The target, a helix-turn-helix protein from Burkholderiales: MKERPSPRKGSPSAESKRHFAGTDNPRHLRIINALQVRPRPREDVDRISGASNGPELIAELRRRGLDVPCSRTPCIDKDGFEVLRGIYHLTDSDKARLCAWLARRAKGGRP

The starting design, a 75-residue minibinder: MSEFEKYLDETGYKFMKKFPEIIEVFGIKEAEKIRKKYYEIHLFLYEKIKDLEIAKEVLKEVNEFIDELIKEKKQ

Structure prediction before any mutation:
Amino acid sequence: MKERPSPRKGSPSAESKRHFAGTDNPRHLRIINALQVRPRPREDVDRISGASNGPELIAELRRRGLDVPCSRTPCIDKDGFEVLRGIYHLTDSDKARLCAWLARRAKGGRP
Amino acid sequence: MSEFEKYLDETGYKFMKKFPEIIEVFGIKEAEKIRKKYYEIHLFLYEKIKDLEIAKEVLKEVNEFIDELIKEKKQ
Repeated sequence: MKERPSPRKGSPSAESKRHFAGTDNPRHLRIINALQVRPRPREDVDRISGASNGPELIAELRRRGLDVPCSRTPCIDKDGFEVLRGIYHLTDSDKARLCAWLARRAKGGRP
Repeated sequence: MSEFEKYLDETGYKFMKKFPEIIEVFGIKEAEKIRKKYYEIHLFLYEKIKDLEIAKEVLKEVNEFIDELIKEKKQ
């Protein structure tokens, strides 16, 4: 019998982390769409979410199985100060998990 | 947010909602190729064209083409 890692096959944590659990939240869906087009600074995510909720919505997406990394990039703010600006993006793995979720949706819950 | 950006966001959202049908019709491998190209076109419009009327014309043609392919495949 070949040895197979148990954590990869039976772990609930691996399932929640390695696939996207999905969402019906319109704000999640708008953020996902926006990130599929291009990376977005935090200000775009906040605008899409309604001002002060963007990071929480990203955290919710991460809890549901996306990575959505945030790269920190130097920039000049509107007051002329140099700050680090968060830029969110979807990894290739994120895009694959989204695609798999949408495929499951097509089979089990077509609109 | 400009009308141009708003239009791109709305058409991208509509495509995302349609993507399960695209997967069902073409299979996941071909659907992924369609998705990549669709978002590449969006990015090109956003970065290089920056013109609402051109974006409308281009995306209307792209969306109509996809709809034609779906219709033909279902026949």

The site was mostly helical, with a hydrophobic surface around target L29, I32 and L102, the amides of N33 and Q36 alongside, and arginines including R30 and the loop residue R38. The binder's first helix presented Y13, M16, F19, P20 and I23, while its second presented R35, Y39 and Y46. All structures and outcomes here were computed, with nothing measured experimentally. Each step modified the best design so far, the parent sequence.

The first swap, E24K, was predicted to make the binder far superior to the starting design. Glutamate at this position in helix 1 had no steady partner, whereas lysine lay against target A106, and binder I23 reached that alanine too. The lysine's hydrocarbon stem probably extended the hydrophobic contact. K24 was carried forward.

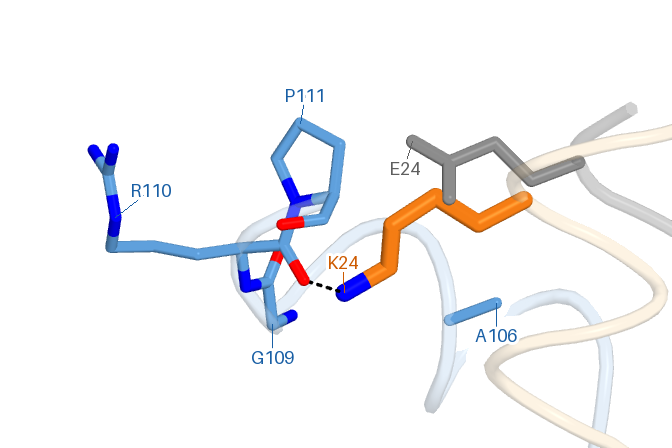
E24K, with the old side chain in gray, the new one in orange, and target A106, G109, R110 and P111 in blue. Throughout, dashed lines are the polar contacts of just the one model drawn; the text goes by what most predictions agree on, which may be fewer bonds.

With that parent sequence as the baseline, M16F and E64K together raised predicted affinity. In helix 1, phenylalanine kept methionine's contacts with target L29, I32 and N33 and added L102. Target N33 also gained a hydrogen bond from binder Y39 and lost a backbone one with binder Y13. Position 64, in helix 3, had no steady target contact either way. Better filling at 16 was a plausible explanation, but neither swap was tested alone. Both were kept.

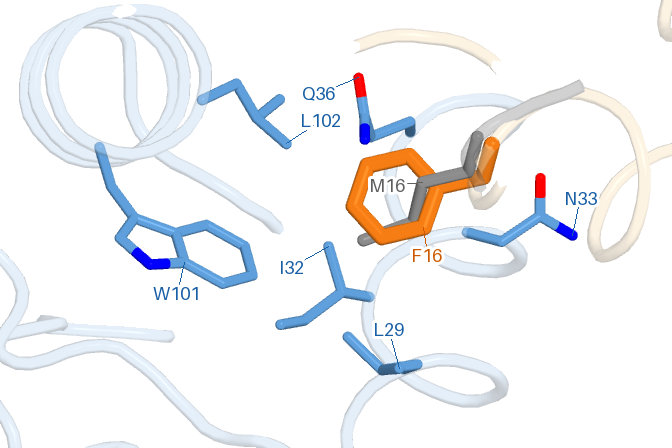
M16F among target L29, I32, N33 and L102.

Next came Y46F, and computed affinity was about the same. Either ring rested against target R38 from helix 2, suggesting that the hydroxyl contributed little. The parent sequence kept its tyrosine.

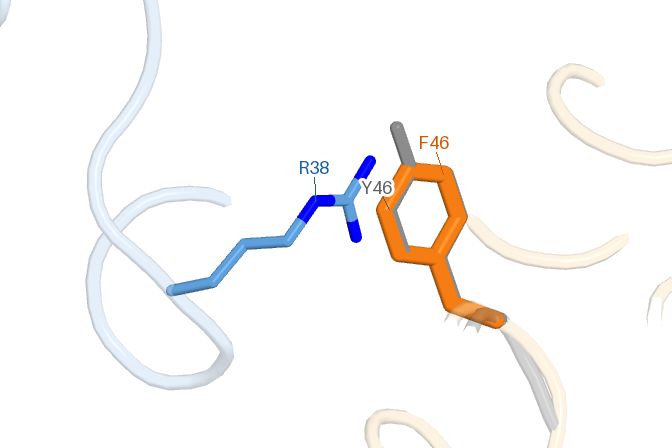
Y46F beside target R38.

According to the prediction, the Y13Q variant bound far worse than the parent sequence. The helix 1 tyrosine had covered target L29 and R30; glutamine instead met N33 and made a backbone hydrogen bond there. The salt bridge from binder E10 to target R30 disappeared too. The new polar contact apparently could not replace a broad ring lying across leucine and arginine.

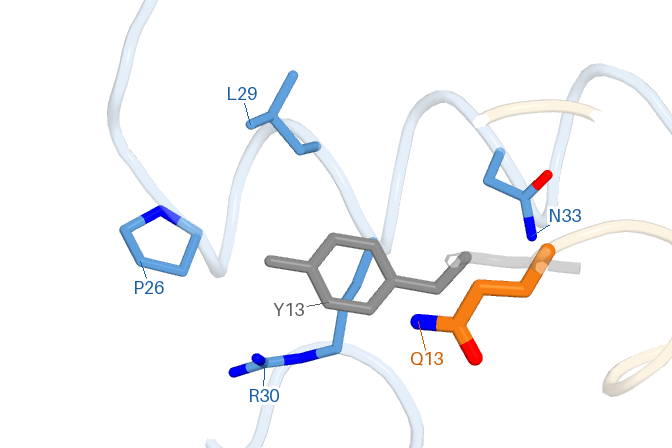
Y13Q with target P26, L29, R30 and N33.

For Y46K, the predicted outcome was a large loss of affinity. Lysine still touched target R38, but brought a positive charge close to it, and binder Y13 lost its hold on target L29 and R30. Since both neutral rings had been tolerated at 46, charge repulsion and loss of the aromatic face were likely causes.

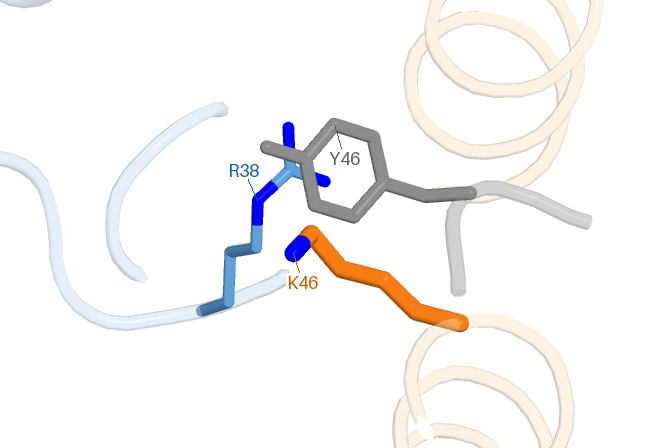
Y46K next to target R38.

With R35K, modelled affinity improved over the parent sequence. Both side chains hydrogen-bonded to target Q36 from helix 2, so the direct contact did not explain the gain. Elsewhere, this model picked up a hydrogen bond from binder Y39 to Q36 and the contact between binder K24 and target A106, perhaps through a small adjustment in fit. K35 joined the parent sequence.

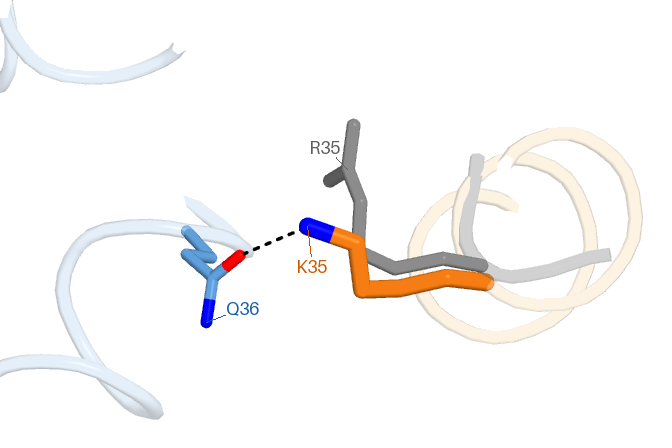
R35K beside target Q36.

The paired swaps Y39L and H42M were predicted to make the binder inferior to this new parent. Leucine still touched target Q36 and V37 but could not make tyrosine's hydrogen bonds to N33 and Q36. Methionine, a turn along helix 2, met V37 as histidine had. The missing hydrogen bonds were a reasonable suspect, although this step did not separate the swaps.

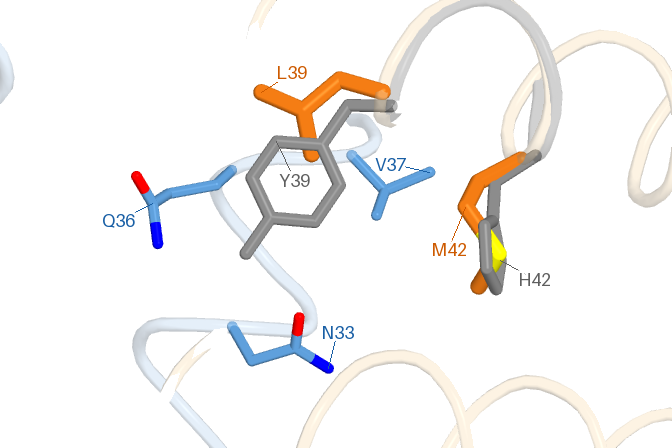
Y39L and H42M with target N33, Q36 and V37.

Relative to the parent sequence, Y13E lowered computed affinity. A glutamate might have paired with target R30, but like glutamine it gave up L29 and R30 for contact and a backbone hydrogen bond with N33. Binder E10 again lost its salt bridge to R30. Complementary charge seemed a poor substitute for the tyrosine's fit.

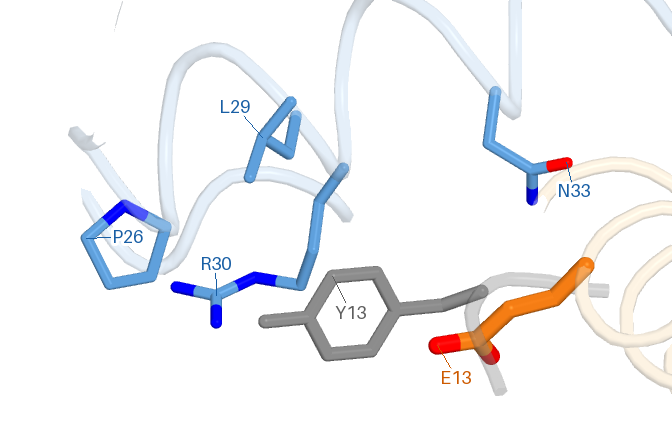
Y13E near target L29, R30 and N33.

The next step was P20I, which left predicted affinity roughly unchanged. Isoleucine preserved proline's contacts with target R105 and A106 and added L102. Replacing a helical proline and enlarging a hydrophobic contact can both help in principle, but no clear benefit emerged here, and P20 stayed.

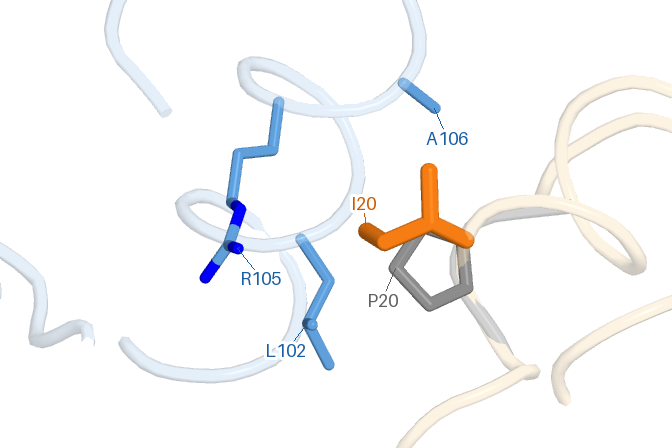
P20I against target L102, R105 and A106.

The variant carrying I23K and L43N was predicted to bind far worse than the parent sequence. Binder I23 had touched target L102 and A106 from helix 1, and binder L43 had leaned on target R38 from helix 2. The variant could not be placed reliably, so its contacts were unknown. Either substitution of a polar side chain for a hydrophobic one could have done the damage.

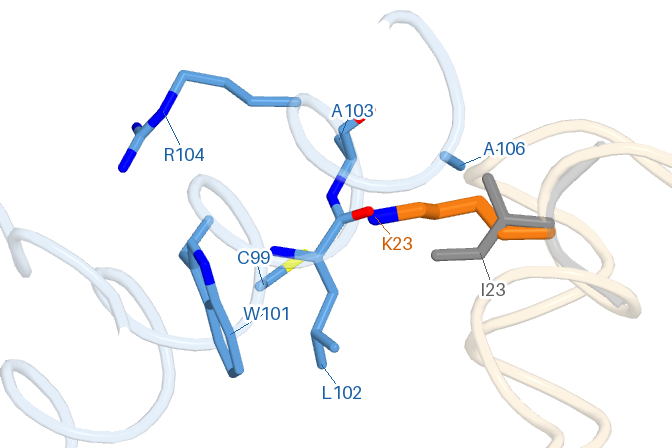
I23K, with the variant overlaid on the earlier design's pose, near target C99, L102, A103 and A106.

Combining F16Y with I23K also gave a large predicted loss, again without a trustworthy binding arrangement. Binder F16 had nestled among target L29, I32, N33, Q36 and L102, where an extra hydroxyl might be hard to accommodate. The recurrence of I23K cast suspicion on putting a charge against target L102 and A106, but that swap was never isolated.

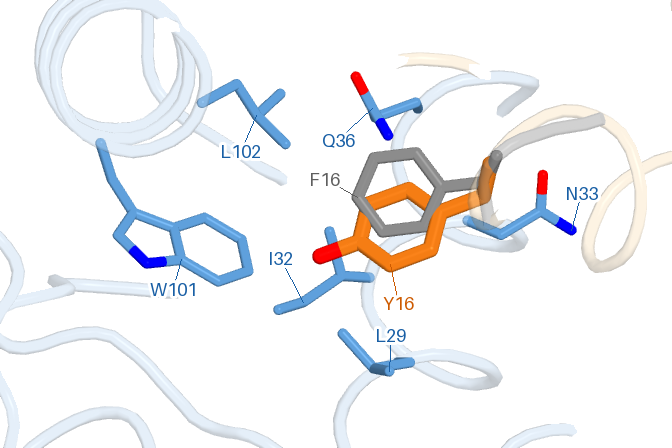
F16Y, with the variant overlaid on the earlier design's pose, among target L29, I32, N33, Q36 and L102.

With Y13F and K35M, modelled affinity fell far below that of the parent sequence. Phenylalanine touched target N33 instead of L29 and R30, and the salt bridge from binder E10 to R30 was lost. Methionine could not maintain lysine's hydrogen bond to target Q36 and only grazed C99. Both positions lost their partners, so the blame could not be divided; keeping a ring at 13 was not enough in this combination.

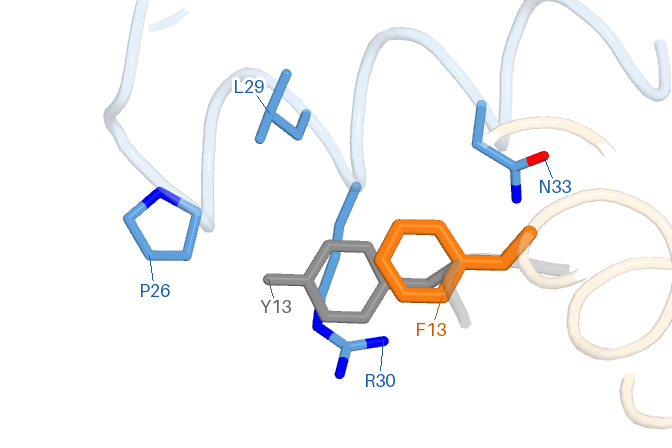
Y13F with target P26, L29, R30 and N33.

On its own, K35E was expected to make the binder far inferior to the parent sequence. The hydrogen bond to target Q36 vanished, leaving glutamate only brushing Q36 and C99. Changes spread to helix 1, where binder E10 lost target R30 and binder Y13 lost target L29. Arginine and lysine can both donate hydrogen bonds at long reach, which may be why they suited this position better than a shorter, negative side chain.

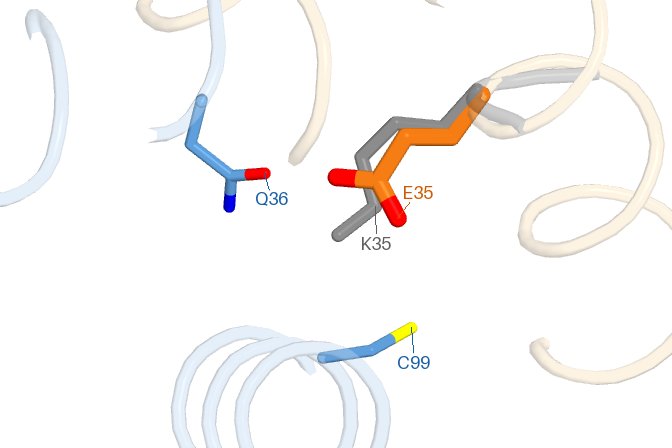
K35E near target Q36 and C99, with the old binder overlaid on the new pose.

Against the same baseline, F16G sharply lowered predicted affinity. Where the ring had spanned the target from L29 and I32 across to L102, glycine retained only a glancing contact with N33. Binder P20 also came away from target R105 and A106, and binder K35 lost its hydrogen bond. Removing the side chain probably hollowed out the interface, and glycine may have loosened the helix as well.

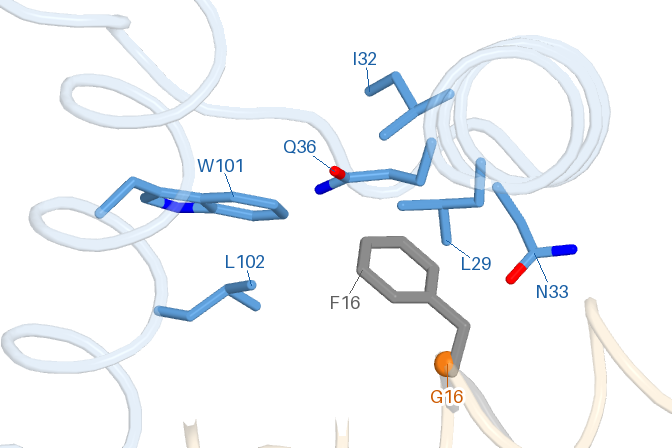
F16G among target L29, I32, N33, Q36 and L102.

Then came Y39T, and computed affinity worsened. Threonine scarcely reached target V37 and made neither of tyrosine's hydrogen bonds to N33 and Q36; binder H42 lost contact with V37 too. Consistent with the earlier leucine variant, the position seemed to need both a polar group and the length to deliver it.

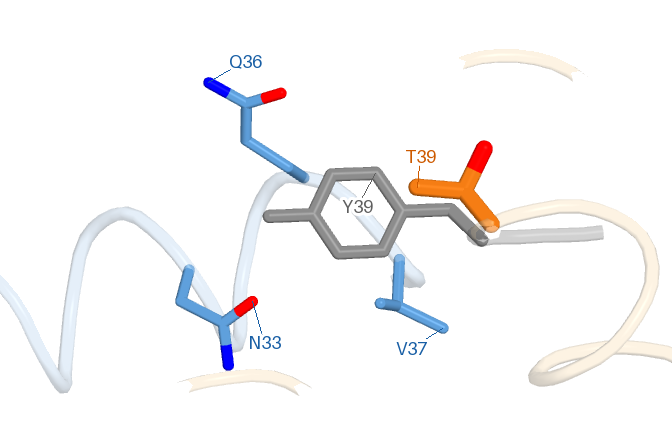
Y39T beside target N33, Q36 and V37.

According to the prediction, the variant with M1K and F16M bound far worse than the parent sequence. The binder's terminal M1 had touched target R47, so lysine there risked repulsion, while F16M removed the ring that reached target L102. No dependable complex emerged to check either idea. Methionine at 16 had been compatible with the starting interface, a further reason not to blame that reversion alone.

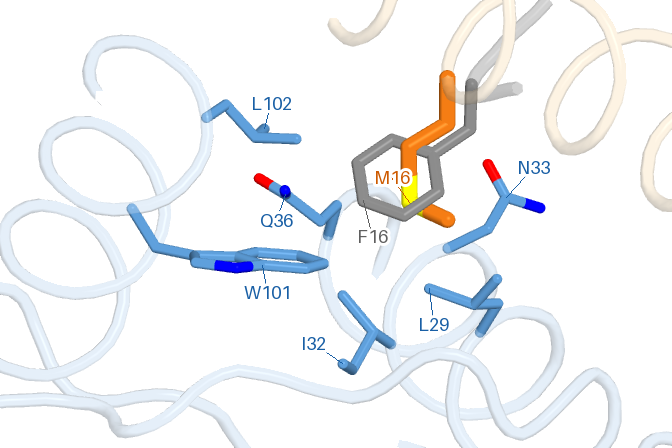
F16M with target L29, I32, N33, Q36 and L102.

For I28E, the predicted outcome was a loss of affinity. This helix 2 position exchanged contact with target C99 for A103, and binder D9 lost its contact with target I48. A carboxylate presumably suited this largely nonpolar patch less well than isoleucine, which was retained.

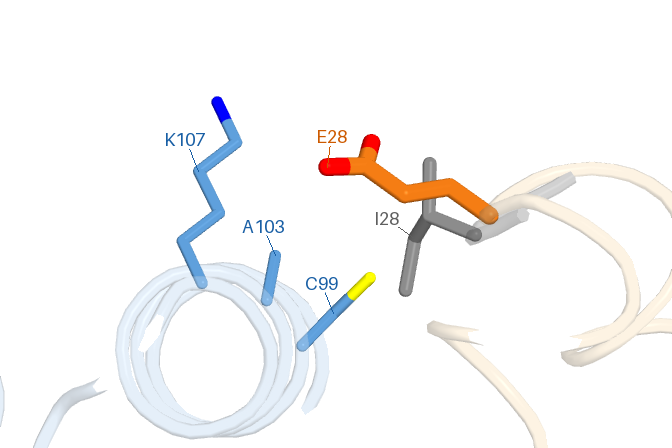
I28E near target C99, A103 and K107.

The best design overall carried M16F, E24K, R35K and E64K, and was predicted to bind far better than the start: MSEFEKYLDETGYKFFKKFPEIIKVFGIKEAEKIKKKYYEIHLFLYEKIKDLEIAKEVLKEVNKFIDELIKEKKQ

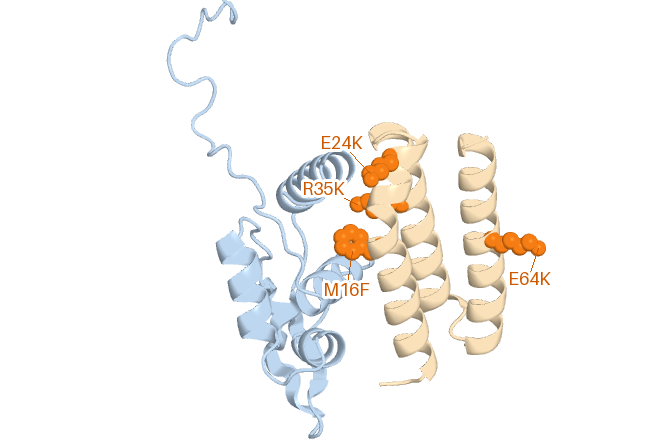
The final complex, with the target in pale blue, the binder in pale orange, and side chains that differ from the start as orange spheres.

The predictions favored a binder with a well-filled hydrophobic center and long polar side chains around it. On helix 1, that meant phenylalanine at 16 between target L29, I32 and L102, tyrosine at 13 across target L29 and R30, and lysine at 24 beside target A106. Nonpolar residues at binder 19, 20 and 23 covered the target's L102 and A106 patch, with proline or isoleucine serving at 20. Binder D9 formed salt bridges with target R40 and R47, and binder E10 with target R30, though neither acid was varied.

On helix 2, the models preferred hydrophobic isoleucine at 28, lysine at 35 to reach target Q36, tyrosine at 39 to hydrogen-bond with target N33 and Q36, and either tyrosine or phenylalanine at 46 against target R38. They argued against shrinking binder positions 13, 16 or 39, placing glutamate at 28 or 35, putting a positive charge at 46 and, less certainly, introducing lysine at 23.